# Reading a nanobody interface, swap by swap

The target is the S23 ribosomal protein from Prevotellaceae.

Target sequence: MNSMKAPIFSFEKLKVWQKARSFHREVFRLTTSFPYEQNYALIPQIRRAALSVPSNISEGAGRLGSKEFVHFISIAYGSLMETMNQLILADDMGYVPEEMMVKLRLDVAEIARMLTALKKKVECGANKGDLMDF

Starting nanobody, numbered sequentially rather than by an antibody scheme: QVQLQESGGGLVQAGGSLRLSCAASGYDISGVWVGWYRQAPGKEREFVAAIFGPGWIFYADSVKGRFTISRDNAKNTVYLQMNSLKPEDTAVYYCAAWIILGGRGNYYWGQGTQVTVSS

Modelled complex:
Amino acid sequence: MNSMKAPIFSFEKLKVWQKARSFHREVFRLTTSFPYEQNYALIPQIRRAALSVPSNISEGAGRLGSKEFVHFISIAYGSLMETMNQLILADDMGYVPEEMMVKLRLDVAEIARMLTALKKKVECGANKGDLMDF
Amino acid sequence: QVQLQESGGGLVQAGGSLRLSCAASGYDISGVWVGWYRQAPGKEREFVAAIFGPGWIFYADSVKGRFTISRDNAKNTVYLQMNSLKPEDTAVYYCAAWIILGGRGNYYWGQGTQVTVSS
Repeated sequence: MNSMKAPIFSFEKLKVWQKARSFHREVFRLTTSFPYEQNYALIPQIRRAALSVPSNISEGAGRLGSKEFVHFISIAYGSLMETMNQLILADDMGYVPEEMMVKLRLDVAEIARMLTALKKKVECGANKGDLMDF
Repeated sequence: QVQLQESGGGLVQAGGSLRLSCAASGYDISGVWVGWYRQAPGKEREFVAAIFGPGWIFYADSVKGRFTISRDNAKNTVYLQMNSLKPEDTAVYYCAAWIILGGRGNYYWGQGTQVTVSS
């Protein structure tokens, strides 16, 4: 029996989307260890911000115009910075192991550089096919 | 009362292997950060490897490809398989769990186990 193959959307091929997807999973897992009291405060806020990073990348990639794509890349960058801020606040509360905080800071820095590079490439009129390296 | 006990250290020739165990009591460590750290004489304690949650695994660059961390939840135990050992791996090895109790996380340390790698 032949296996069925689901289609792959173009945003799935963007390396920055793949990194943002992994980052979201990291943040979600980390926040499951936070104290119960944060279920109505810090936890939903961090999870929302982290989710918005890959969400805005995928939405921008689905738009036909370069200006729209650039706009959503900028929103994704803002969501990434919001997530970093909230991770710093969680770390201040003593919720994040030291080595995990280092790892998360490196991930944020990498995604930020990739978003900046993607934004510049789209601004210079790159074809969507040329974005696979980003 | 959270307690961690390392075992499995010893003397081994360069190129050899050892398996360290970190058995925990007083807390279920299956969902928390558990790390291995080492301290050689005259040096600061350094990170070696960690496992977090269901299978997030982290390695220091100096041990990547040679060491493997794993967990047996039924035994509440974390392992460090150390292969291709080098004299520079000589140290006291500690395990530590990051546990949030009373609203703040802390490391809970074991007593350490000596690993000596001869040339």

All structures and binding effects here are computed, not measured, and may be mistaken.

## Aromatic side chains across the binding loops

Were the binder to carry F52→T, I100→L and Y107→R, how would it fare against the target?

Prediction: likely worse than the starting design. Originally, binder F52 rests on target L30 and M100, I100 meets target P35, and Y107 hydrogen-bonds to target E99 and the E98 backbone. The mutant cannot be placed reliably, so no single swap can be blamed.

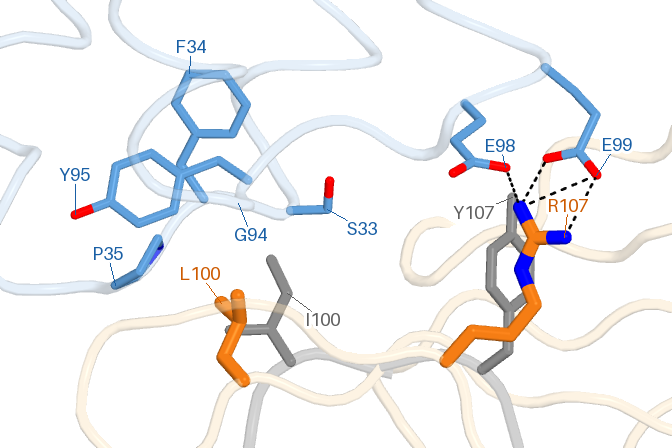
Binder swaps I100→L and Y107→R, with old side chains in gray, new ones in orange, and target residues including P35, E98 and E99 in blue. Each close-up shows one of several predicted models, with close polar atoms joined by dashes; only those that persist from model to model count as bonds in the text.

What is the net effect of giving the starting design W33→M, F52→W and W98→I?

Prediction: a net loss in binding. Binder W33 covers target P97, E99 and M100, while W98 lies along target G94 to P97. Replacing both rings while enlarging position 52 may spoil the fit, though the mutant's contacts are uncertain.

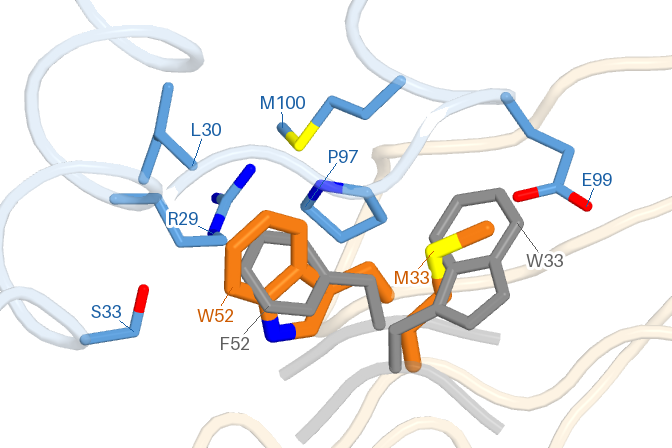
Binder swaps F52→W and W33→M, with target R29, L30, P97 and M100.

After W33→R, W56→K and R104→T, how well does this binder bind?

Prediction: probably less well than before, so the starting design stays. Binder W33 and W56 both touch target M100, W56 also reaches target R25, E26 and R29, and R104 meets target G94. No dependable structure emerges, but charged side chains plausibly make poor substitutes for rings around a methionine.

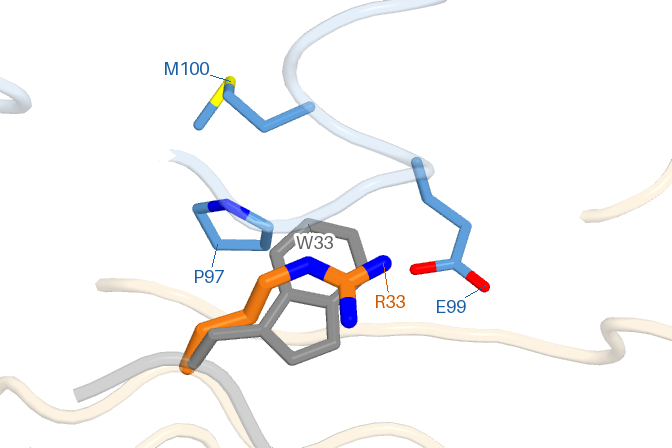
Binder swap W33→R, overlaid on the earlier design's placement, with target P97, E99 and M100.

## CDR2 and the target's helices

If the starting design acquires F58→L, which direction does binding move?

Prediction: sharply upward, making this the best design so far. In CDR2, the second binding loop, F58 touches target M100 and K103, whereas leucine keeps only K103. New contacts appear elsewhere: binder F52 with target R29, I100 with target Y95, and Y107 with target P97. The smaller side chain may let the whole binder settle more snugly.

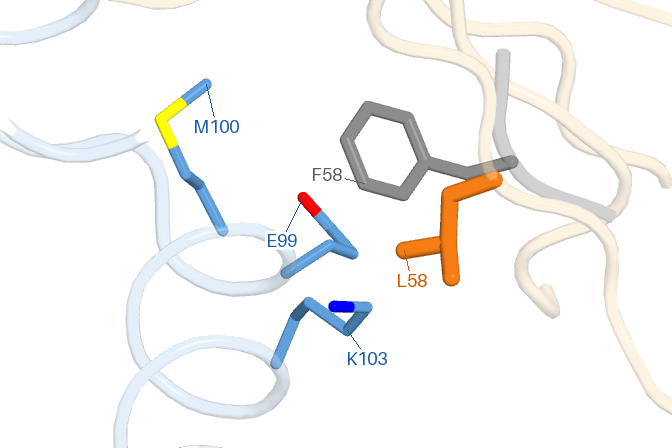
Binder swap F58→L, with target E99, M100 and K103.

Were this L58 design to carry F52→V, how would it fare?

Prediction: likely worse. Binder F52 spans target R29, L30 and M100, but valine reaches only M100. It is still hydrophobic, yet seems too short to bridge the two helices.

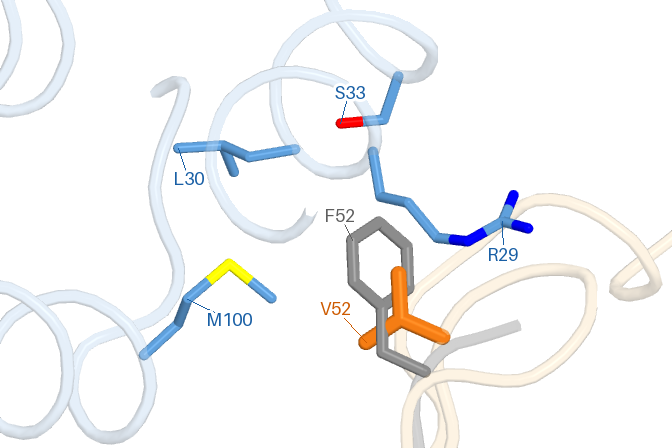
Binder swap F52→V, with target R29, L30 and M100.

What is the net effect of W56→L, I100→L and R104→L on the best design so far?

Prediction: a large net loss in binding. Beforehand, binder W56 lies against target E26, M100 and L104, and I100 against target P35 and Y95, while binder R104 grazes target M93 and G94. With the leucines in place, the complex is too uncertain to show which change matters.

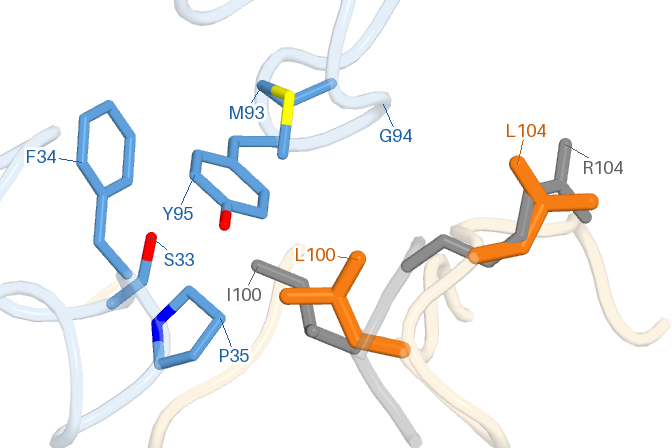
Binder swaps I100→L and R104→L, with target P35, M93, G94 and Y95.

After L58→Y, how well does the binder bind?

Prediction: probably less well than before. Tyrosine keeps the contact with target K103 and adds a hydrogen bond to target E26, so contacts alone do not explain the loss. Since phenylalanine also trails leucine, an aromatic ring may simply be too bulky here.

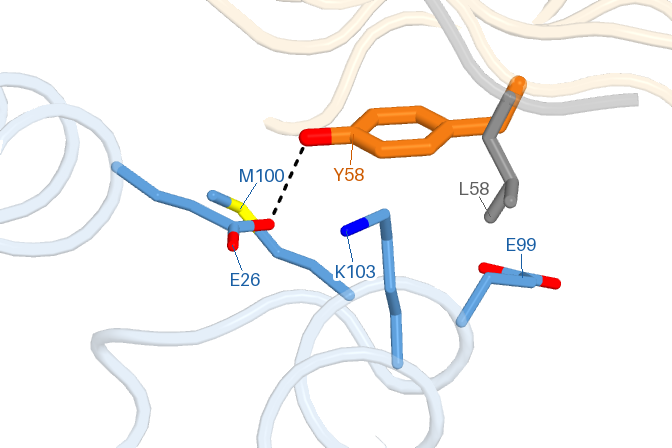
Binder swap L58→Y, with target E26, M100 and K103.

## CDR3 and the loop around target G94

If the best design so far acquires G103→R, which way does binding move?

Prediction: probably nowhere, and the swap is not kept. Binder G103 only skims target P35, M93 and Y95, and arginine likewise only brushes M93 and Y95. The position appears to have room for a long side chain but little use for it.

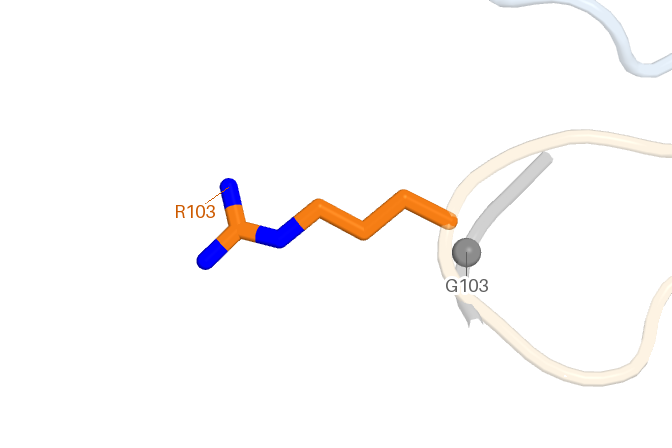
Binder swap G103→R, with no target residue near enough to be drawn.

Were the binder to carry R104→I, how would it compare with the best design so far?

Prediction: likely far worse. Binder R104 makes only glancing contact with target M93 and G94, which does not explain so large a drop, and the mutant has no trustworthy placement. Arginine might support the shape of CDR3 or complement nearby acidic target residues.

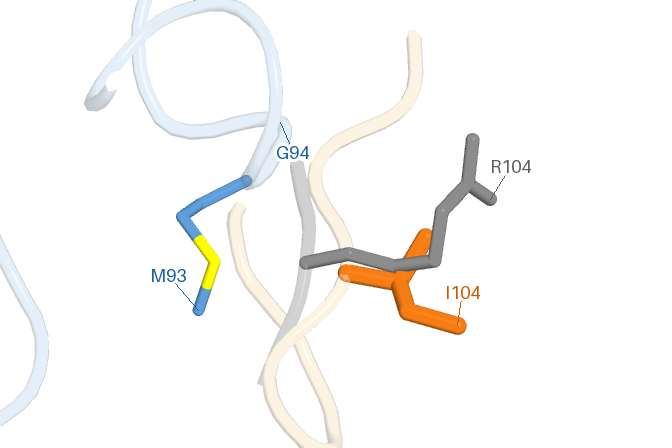
Binder swap R104→I, with target M93 and G94.

What is the net effect of W98→F?

Prediction: a net gain in binding, and F98 joins L58 in the best design so far. Binder W98 touches target G94 through P97 and hydrogen-bonds to the Y95 backbone. Phenylalanine gives up that bond and the G94 contact but keeps Y95, V96 and P97. A compact ring may fit this stretch well enough to outweigh those losses.

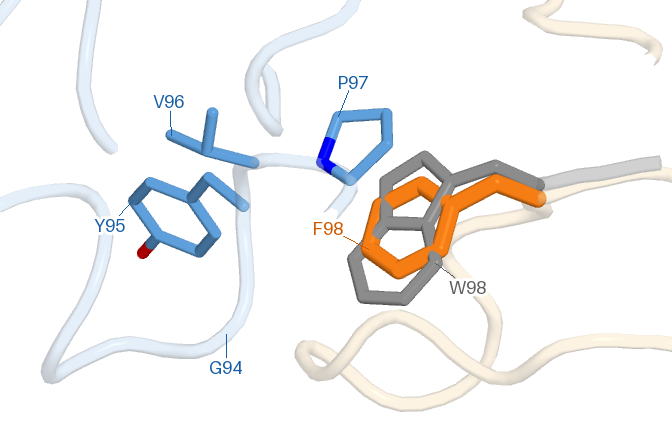
Binder swap W98→F, with target G94, Y95, V96 and P97.

## Around target P97, E99 and K103

After W33→Y, L58→R and I100→N, how well does the updated binder bind?

Prediction: probably less well than before. Binder Y33 retains target P97 and E99 and adds M100. Binder N100 keeps target P35 but trades Y95 for a hydrogen bond to the S33 backbone. Binder R58 still touches target K103, now putting two positive charges together. Repulsion and lost hydrophobic contact are both plausible causes, and this mutant cannot separate them.

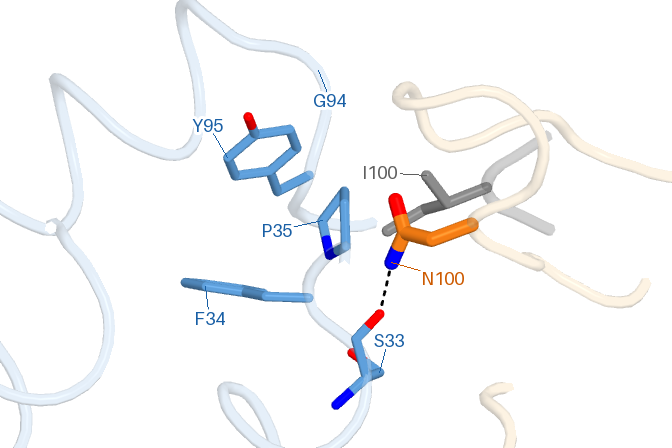
Binder swap I100→N, with target S33, P35 and Y95.

If the best design so far acquires F98→W, G105→E and Y107→L, where does binding go?

Prediction: steeply downward, most likely. Binder G105 makes a backbone-to-backbone hydrogen bond with target G94, while Y107 leans on target P97 and bonds to E99 and the E98 backbone. The mutant's arrangement is unclear, but leucine lacks tyrosine's hydroxyl, and glutamate allows fewer backbone shapes than glycine. Either could add to the expected cost of restoring W98.

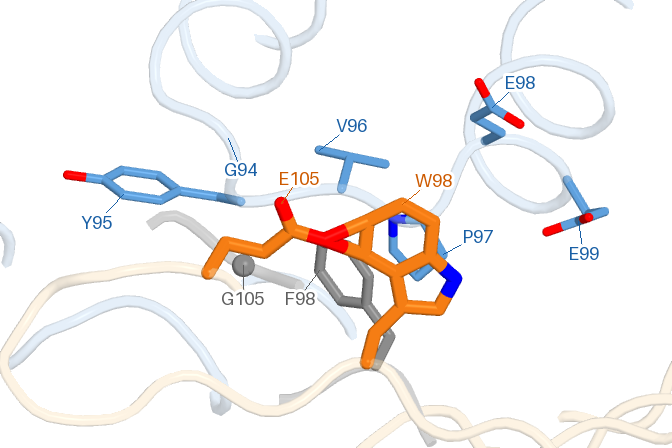
Binder swaps F98→W and G105→E, overlaid on the earlier design's placement, with target G94 through E99.

Were the binder to carry R104→N, G105→N and Y107→I, how would it fare?

Prediction: likely far worse than the best design so far. None of the new residues holds a stable contact with the target, so the hydrogen bonds from binder G105 and Y107 disappear. Binder N106 picks up a bond to the target G94 backbone, apparently too little to compensate.

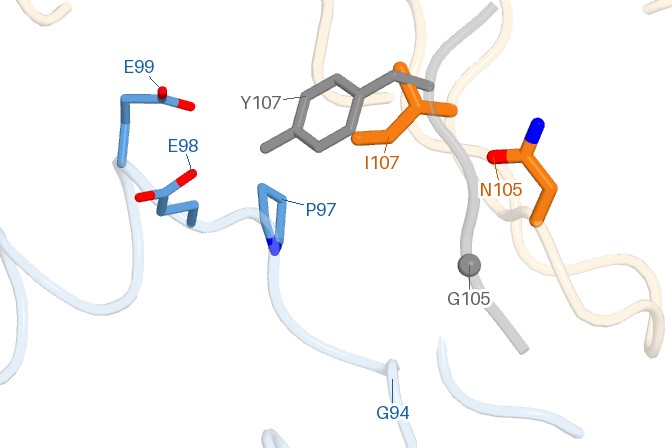
Binder swaps Y107→I and G105→N, with target G94, P97, E98 and E99.

## CDR1, CDR2 and the surface near target R29

What is the net effect of W33→F, F52→M and G55→D?

Prediction: a net gain in binding, and all three swaps carry forward. Binder F33 keeps target P97 and E99, and M52 keeps target R29, L30 and M100 while losing S33. Where binder G55 hardly reached target R29, aspartate forms a salt bridge with it and also touches R25. Nearby, binder P54 gains contact with target R29, and W56 loses target K103. The charge pairing is an attractive explanation, but the swaps are only seen together.

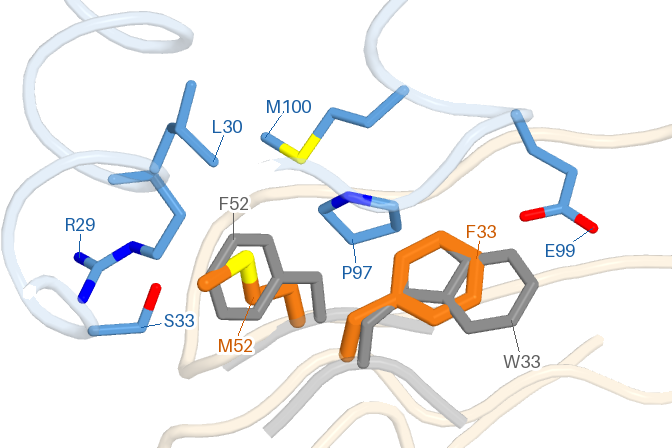
Binder swaps F52→M and W33→F, with target R29, L30, P97, E99 and M100.

After G31→V, D55→M and R104→L, how well does this binder bind?

Prediction: probably far less well than before. Binder position 31 has no lasting target contact either way. M55 loses the salt bridge to target R29 and the contact with R25. Binder R104, which in the best design so far hydrogen-bonds to the backbones of target D92 and M93, becomes a leucine that merely grazes M93 and G94. Losing polar anchors in both loops may account for the drop.

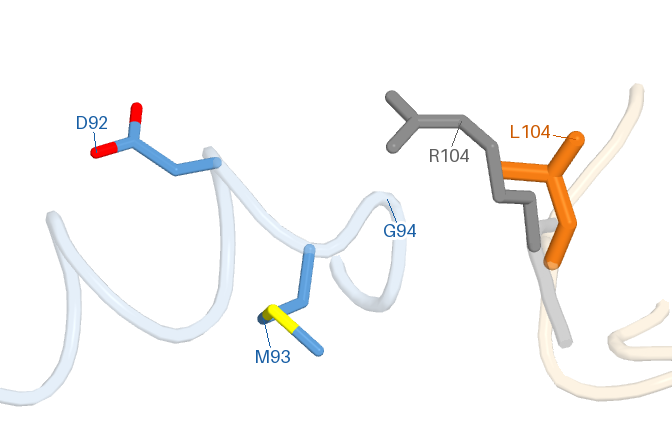
Binder swap R104→L, with target D92, M93 and G94.

## The whole interface

The best design overall carries W33→F, F52→M, G55→D, F58→L and W98→F. It is predicted to bind far better than the starting design, with a confidently modelled interface.

Final sequence: QVQLQESGGGLVQAGGSLRLSCAASGYDISGVFVGWYRQAPGKEREFVAAIMGPDWILYADSVKGRFTISRDNAKNTVYLQMNSLKPEDTAVYYCAAFIILGGRGNYYWGQGTQVTVSS

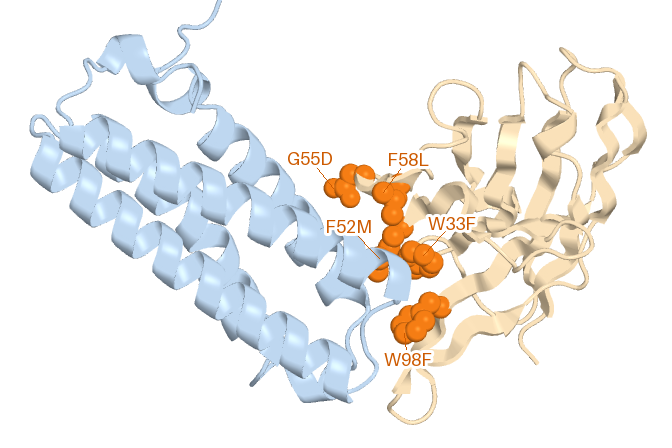
The final complex, with the target in pale blue, the binder in pale orange, and side chains that differ from the start as orange spheres.

The predictions favor hydrophobic side chains sized to their sites. The clearest cases are leucine at binder position 58, beside target K103, and phenylalanine at 98, against target Y95 to P97. Position 52 seems to need the reach of phenylalanine or methionine to span target L30 and M100. The favored design also keeps aromatic rings at 33 and 56 and isoleucine at 100, though the evidence there comes only from combined swaps.

Around that core, the predictions favor polar partners: binder D55 facing target R29, R104 and G105 along the target backbone from D92 to G94, and Y107 joining framework Y37 in bonding to target E99. They disfavor an aromatic ring at 58, a short side chain at 52, and possibly a positive charge beside target K103. Be especially wary of replacing binder R104: every mutant that does so is predicted to bind less well, even when the arginine's modelled contacts look slight.